# Nanobody mutations against a WXG protein from Thermoclostridium caenicola

The target, from the Thermoclostridium caenicola entry "Proteins of 100 residues with WXG": MKMHVDPDRIEELGRQLKNFSYNIEDMYQYVYNMVTRLVETVEAKYHESYVRANTRALKEALGRLRNNTETAYRNLQDLAMFAINSASGYREKEYQIANRSRKTHWKHRNR

The starting nanobody, numbered sequentially along its chain: QVQLQESGGGLVQAGGSLRLSCAASGSIFSFIIMGWYRQAPGKEREFVAAISIFGRTNYADSVKGRFTISRDNAKNTVYLQMNSLKPEDTAVYYCAVLENPTYHAGYWGQGTQVTVSS

Here is the predicted structure of the unmutated complex.
Amino acid sequence: MKMHVDPDRIEELGRQLKNFSYNIEDMYQYVYNMVTRLVETVEAKYHESYVRANTRALKEALGRLRNNTETAYRNLQDLAMFAINSASGYREKEYQIANRSRKTHWKHRNR
Amino acid sequence: QVQLQESGGGLVQAGGSLRLSCAASGSIFSFIIMGWYRQAPGKEREFVAAISIFGRTNYADSVKGRFTISRDNAKNTVYLQMNSLKPEDTAVYYCAVLENPTYHAGYWGQGTQVTVSS
């Protein structure tokens, strides 16, 4: 284990957050399919204006859900990328520390 | 109830580029995953690319790195930018609305011919 940061673990968490954002998108797709199939079924069977008003309200609610879900999706994507980029930064810093130590040791021994 | 209208096909020399467009009309609920398929003469229709409502993309291996799918949700339009075209890309290209998670098409457009000459 590295001193107090494990870049591999941070990167893994980033990948898990990205996969979770895909699950949120898939869940919205499931809800979308359920609601649209319901609307199509109801509108095919019933032709009264109040039915169209009710299904219009459902479509509008689905639209609001889409916007909220997309915001959550993008925030999770941003968090995932932040974690992945942070892991890369920690690895670079560790490489430079190890390389500088190795060069210093080599230079000392090679007189 | 969904109408898909492709455009942008044509004749282009190998190495060239084309941009296909697909405008969707009808029920807004039909446009959540959109994509492209193609069918060359004597071959089965094959998947090319898909894009989800939030912009997640998937590509066939044969077009990765050469084709880019994008969408404009305000216009209910999906685009396929095709670069570095090869004669084997010659086909009728179909816009599609796809079902998650299988990415099987539920609705098809009329198709647009793309011909890549040597």

All structures and binding outcomes here are computed, and none comes from an experiment.

## I32N and N100Y

What happens when the binder takes I32N in CDR1 and N100Y in CDR3?

The mutant is expected to be a much stronger binder and becomes the parent. Ile32 lies against target Tyr28, Gln29 and Tyr32, whereas Asn32 makes no lasting contact. Asn100 hydrogen-bonds to target Asp26 and touches Gln29; Tyr100 spreads over target Asp26, Gln29 and Tyr30 and adds a backbone hydrogen bond with Asn33. The broader ring may outweigh the lost packing, but the mutations are not tested separately.

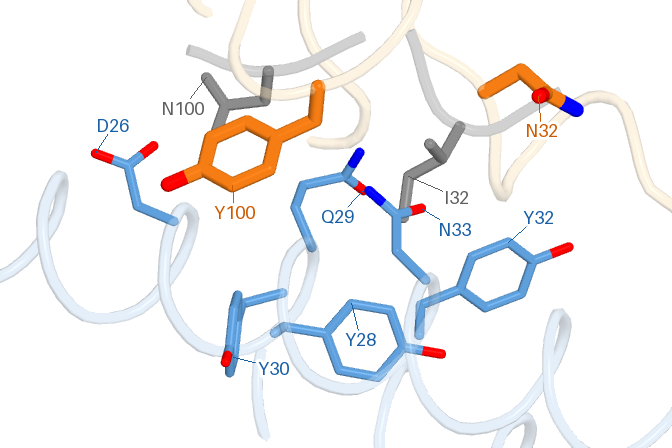
N100Y and I32N near target Asp26, Gln29 and Tyr32, with old side chains gray, new ones orange and target residues blue. Only one of the repeated predictions is pictured each time, with dashes for its possible hydrogen bonds; the description keeps to bonds found in a majority of the models.

## I33H

How does the parent respond to I33H in CDR1?

The predicted effect is negative, and Ile33 stays. Isoleucine rests on target Gln29, while histidine also reaches Glu25 and hydrogen-bonds to Asp26. Backbone hydrogen bonds shift elsewhere, and binder Arg56 loses its salt bridge to Asp26. Histidine may be displacing a charged partner without adequately replacing it.

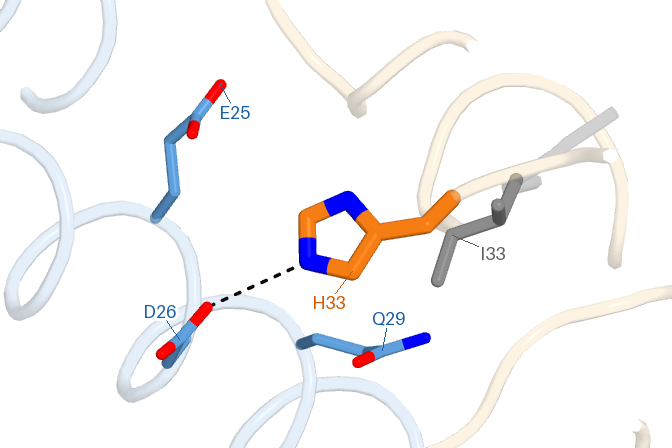
I33H beside target Glu25, Asp26 and Gln29.

## I33P and S52K

What follows from pairing I33P with S52K in CDR2?

This mutant is expected to be a stronger binder, so both mutations carry forward. Ser52 hydrogen-bonds to target Glu25; the longer, positive Lys52 lies along Glu25 and takes over the salt bridge to Asp26 from binder Arg56. Pro33 only grazes target Gln29, where isoleucine packs. Backbone hydrogen bonds appear from binder Phe31 to Gln29 and from binder Gly55 and Arg56 to Glu25. Lysine plausibly suits this acidic patch, and proline may steady CDR1, though their shares are unknown.

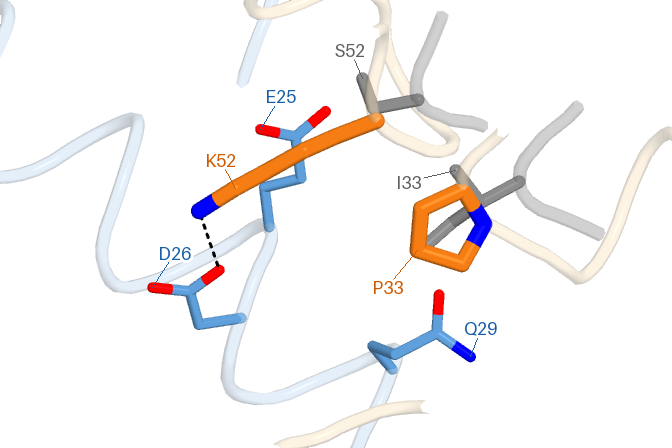
S52K and I33P with target Glu25, Asp26 and Gln29.

## P33L and R56M

How does the binder fare with P33L in CDR1 and R56M in CDR2?

A strongly negative effect is predicted, and the parent stands. Leu33, like proline, just brushes target Gln29. Met56 keeps arginine's packing on target Tyr22 but loses the backbone hydrogen bond to Glu25. Binder Phe31 also lets go of target Gln29, Tyr32 and Arg66, although neighbouring residues gain contacts. A rearranged CDR1 or the loss of positive charge near acidic residues could be responsible.

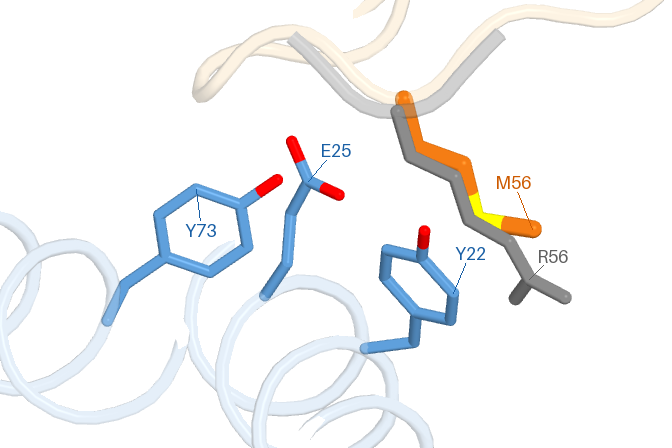
R56M near target Tyr22, Glu25 and Tyr73.

## I53L and F54K

What do the adjacent CDR2 mutations I53L and F54K do?

The mutant is expected to be a far weaker binder and is dropped. In the parent, Ile53 sits on target Tyr28 and Gln29. Phe54 nestles among target Glu25, Tyr28, Thr69, Glu70 and Tyr73, with backbone hydrogen bonds to Glu25 and Arg74. The mutant has no reliable modelled placement, so its contacts are unknown. A flexible, charged lysine probably substitutes poorly for a ring fitted against helical surfaces.

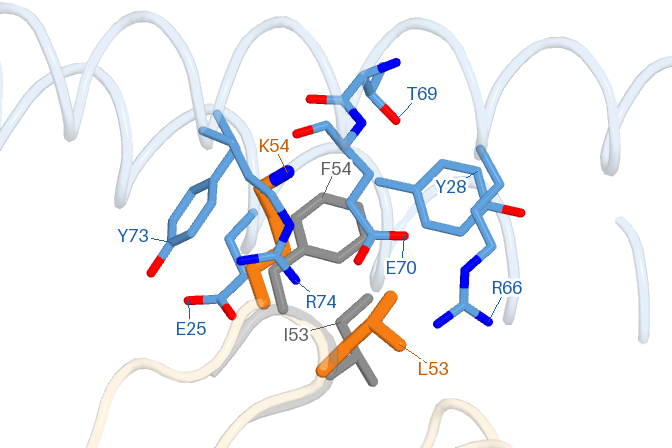
F54K and I53L laid onto the parent's pose, near target Tyr28, Thr69, Glu70 and Tyr73.

## F31L and R56M

What if R56M is instead accompanied by F31L in CDR1?

Again the predicted effect is strongly negative, and neither is kept. Leu31 retains phenylalanine's backbone hydrogen bond to target Gln29 and its packing on Tyr32, but misses Arg66. Met56 preserves arginine's contacts with target Tyr22 and Glu25. Such modest changes do not explain so large a drop. Both R56M mutants remove a positive charge, which may matter even without a salt bridge.

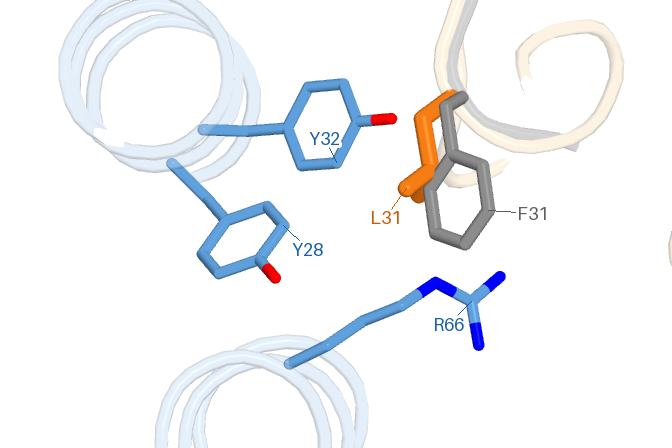
F31L beside target Tyr28, Tyr32 and Arg66.

## F54Y and R56I

What is the result of F54Y and R56I together in CDR2?

The pair is expected to make a much weaker binder, leaving the parent in place. No dependable pose emerges to compare with Phe54's fit against target Thr69, Glu70 and Tyr73, or Arg56's against Tyr22. Tyrosine adds a hydroxyl that needs room and a polar partner, while isoleucine removes reach and charge. Either could be the cause.

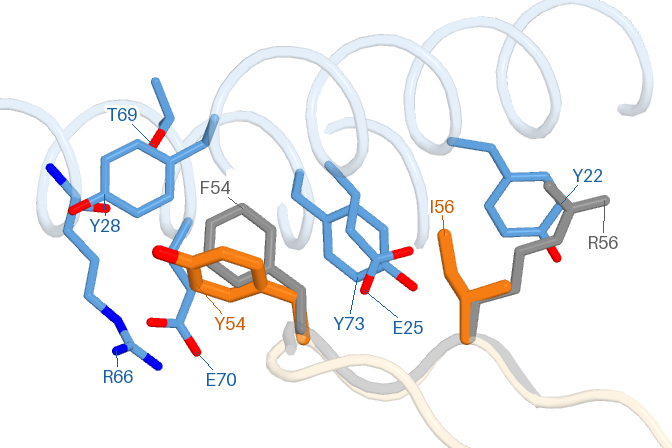
F54Y and R56I laid onto the parent's pose, near target Tyr22, Glu25 and Tyr73.

## S30F and G55Y

How do S30F in CDR1 and G55Y in CDR2 affect the design?

Their predicted effect is negative and large, so both are discarded. Phe30 keeps serine's backbone hydrogen bond to target Arg66 and adds packing there. Tyr55 leans on target Arg74 but loses glycine's backbone hydrogen bond to Glu25. Binder Arg56 loses its bond to Glu25 too, and binder Phe54 parts from target Tyr28 and Arg74. Despite gains elsewhere, the added bulk seems to unseat CDR2.

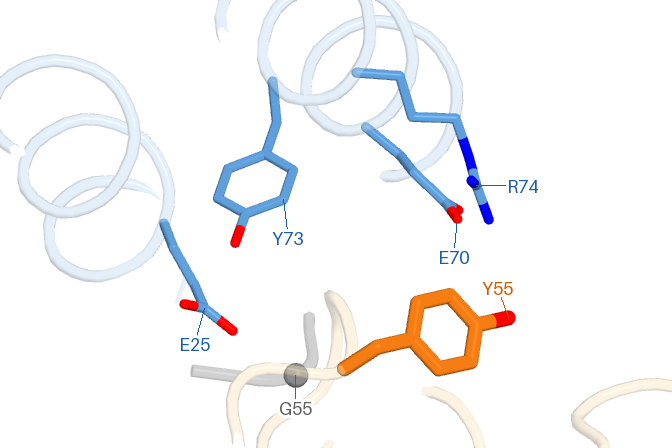
G55Y among target Glu25, Glu70, Tyr73 and Arg74.

## F54T

What does F54T do on its own?

It is expected to give a far weaker binder, and Phe54 remains. The mutant cannot be placed on the target with confidence. Short, polar threonine presumably cannot span the surface from target Tyr28 to Tyr73 as phenylalanine does. Because nothing else is mutated, this is direct evidence that the modelled interface depends on position 54.

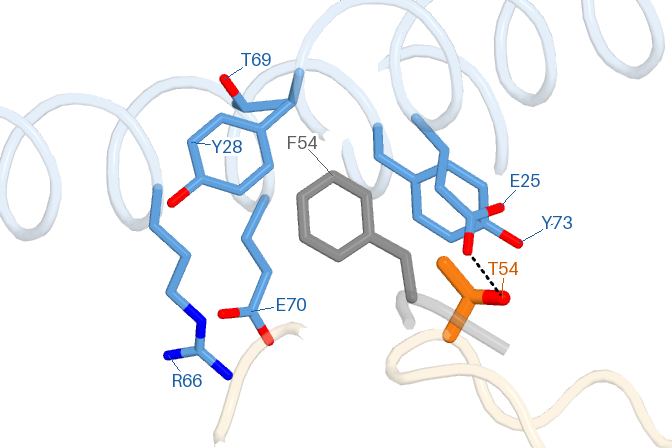
F54T near target Tyr28, Thr69, Glu70 and Tyr73.

## S30F and G55A

What happens when S30F is combined with G55A?

The predicted effect is negative, and the parent is retained. Phe30 again adds packing on target Arg66, while Ala55 only skims Arg74. Binder positions 55 and 56 lose their backbone hydrogen bonds to target Glu25, and binder Phe54 leaves Tyr28. With S30F common to both mutants, alanine appears less costly than tyrosine. Still, even a methyl group may disturb a turn that relies on glycine's flexibility.

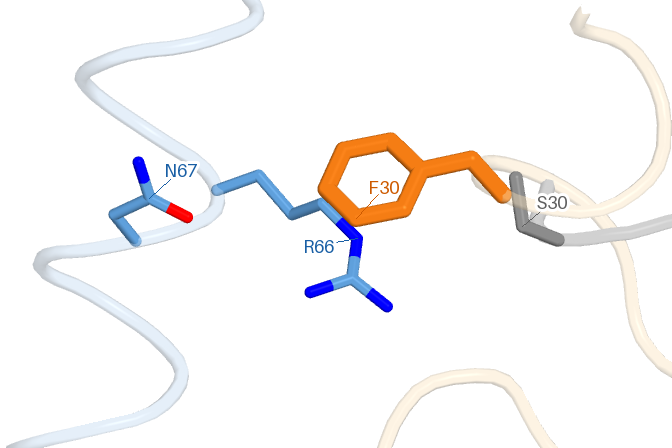
S30F beside target Arg66 and Asn67.

## I53N and F54Y

How does CDR2 respond to I53N with F54Y?

This mutant is expected to be a much weaker binder and is set aside. Its position on the target is uncertain, so no new contacts can be trusted. Asparagine replaces the nonpolar surface that Ile53 presents to target Tyr28 and Gln29, and tyrosine adds a hydroxyl to the closely surrounded Phe54 ring. Both F54Y mutants lack a reliable pose, which casts suspicion on that hydroxyl without isolating it.

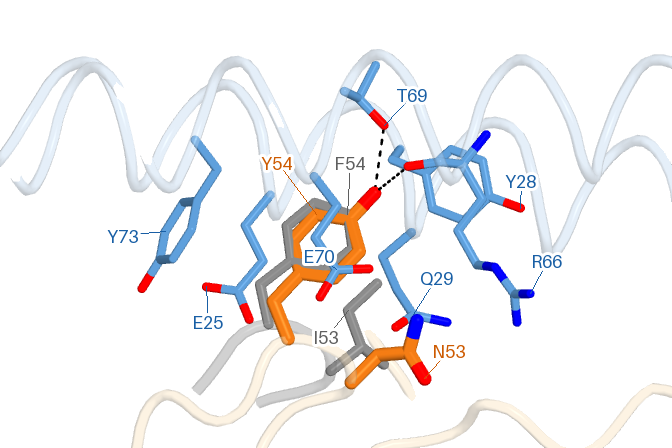
F54Y and I53N with target Tyr28, Gln29, Glu70 and Tyr73.

## F31L and G55V

What comes of F31L in CDR1 alongside G55V in CDR2?

A large negative effect is predicted, and the parent is unchanged. Leu31 packs on target Tyr32 and Arg66 as phenylalanine does, but loses the backbone hydrogen bond to Gln29. Val55 makes only glancing contact with target Glu25, Tyr73 and Arg74. Binder positions 55 and 56 lose their backbone bonds to Glu25, and binder Phe54 loses its bond to Arg74. The Glu25 bonds vanish with every replacement of Gly55, suggesting that the turn has no room for a side chain.

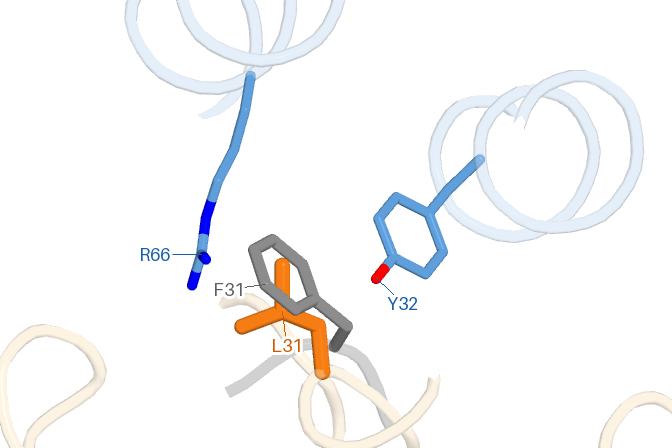
F31L next to target Tyr32 and Arg66.

## F31G

What is the effect of F31G alone?

The mutant is expected to be a stronger binder and becomes the parent. Gly31 gives up phenylalanine's packing on target Tyr32 and Arg66 while keeping the backbone hydrogen bond to Gln29. Lost packing cannot itself explain the gain. Glycine may relieve crowding or let CDR1 settle more easily, which would fit binder Ile53 now reaching target Arg66.

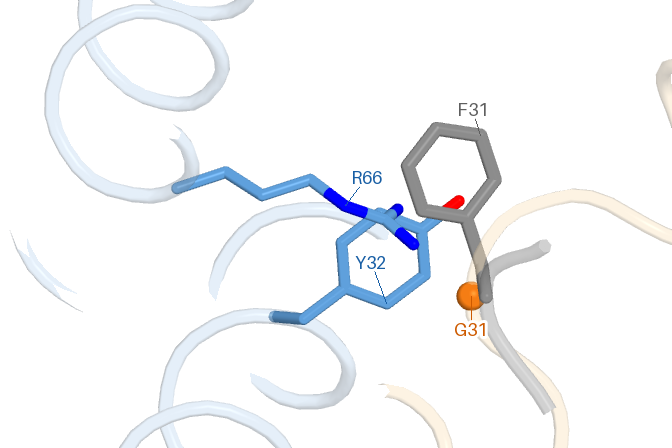
F31G beside target Tyr32 and Arg66.

## G31D and I53L

How does this parent fare with G31D and I53L?

The predicted effect is negative, so neither carries forward. Asp31 keeps the backbone hydrogen bond to target Gln29, packs on Tyr28 and Tyr32, hydrogen-bonds to Tyr28 and forms a salt bridge with Arg66. Leu53 retains isoleucine's contacts with target Tyr28 and Arg66 but loses Gln29. Meanwhile, binder Phe54 leaves Tyr28, and binder Gly55 and Arg56 lose their backbone bonds to target Glu25. Aspartate's attractive contacts apparently do not make up for a disturbed CDR2, whichever mutation disturbs it.

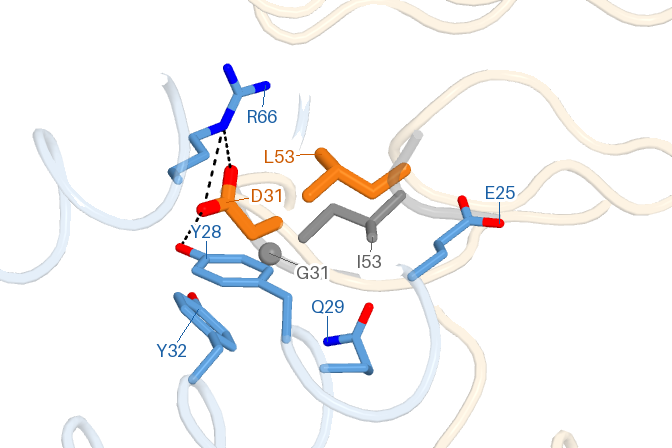
G31D and I53L near target Tyr28, Gln29, Tyr32 and Arg66.

## K52N and Y100N

What follows from K52N in CDR2 and Y100N in CDR3?

The result is expected to be a far weaker binder, and the parent stays. The mutant has no trustworthy pose. Neutral asparagine cannot reproduce Lys52's salt bridge to target Asp26, and it offers less surface than Tyr100 lays over Asp26 and Gln29. Weakening both contacts around Asp26 may be too much, though the separate costs are unknown.

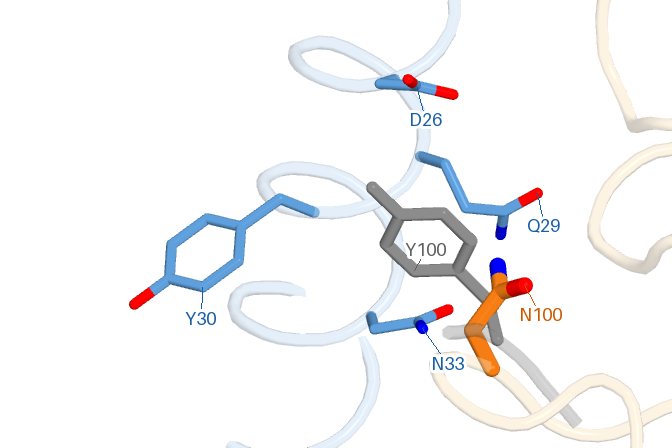
Y100N laid onto the parent's pose, near target Asp26, Gln29, Tyr30 and Asn33.

## I53L and Y100L

What do I53L and Y100L do together?

Their predicted effect is strongly negative, and neither is adopted. Leu100 packs on target Gln29 and Asn33, abandoning tyrosine's contact with Asp26. Leu53 stays on target Tyr28 and Arg66 but trades packing on Gln29 for a backbone hydrogen bond. Binder Gly31 and Arg56 lose their backbone bonds to the target, and binder Phe54 again leaves Tyr28. Isoleucine's branching may help seat CDR2, although I53L is never tested alone.

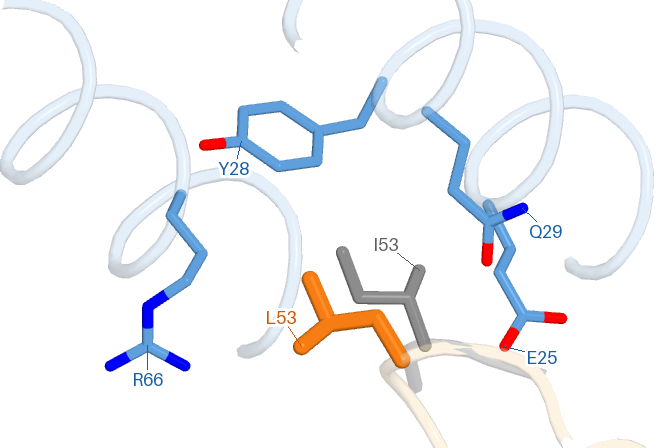
I53L with target Glu25, Tyr28, Gln29 and Arg66.

## The resulting design

The best design carries F31G, I32N, I33P, S52K and N100Y. It has a confidently modelled interface and is expected to be a much stronger binder than the start.

Its sequence: QVQLQESGGGLVQAGGSLRLSCAASGSIFSGNPMGWYRQAPGKEREFVAAIKIFGRTNYADSVKGRFTISRDNAKNTVYLQMNSLKPEDTAVYYCAVLEYPTYHAGYWGQGTQVTVSS

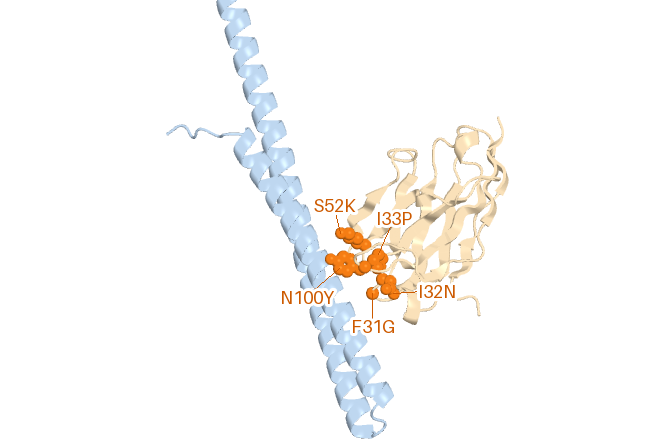
The whole final complex, with the target pale blue, the binder pale orange and side chains that differ from the start as orange spheres.

## What this target wants from a binder

The predictions favor an interface carried by CDR2 against the target's helices. Binder position 54 calls for phenylalanine, fitted among target Glu25, Tyr28, Thr69, Glu70 and Tyr73. Around it, they favor lysine at 52 for target Glu25 and Asp26, isoleucine at 53 against Tyr28, Gln29 and Arg66, glycine at 55 for close backbone contact with Glu25, and arginine at 56 beside Tyr22. Outside CDR2, they favor binder Gly31 and Pro33 near target Gln29, and a broad tyrosine ring at 100 over Asp26 and Gln29. Only positions 31, 33 and 54 are tested singly; the other preferences are inferred from paired mutations.

The models argue against replacing binder Phe54, adding a side chain at 55, or removing positive charge at 52 or 56. They also disfavor gaining local contacts at the expense of CDR2's backbone hydrogen bonds to target Glu25.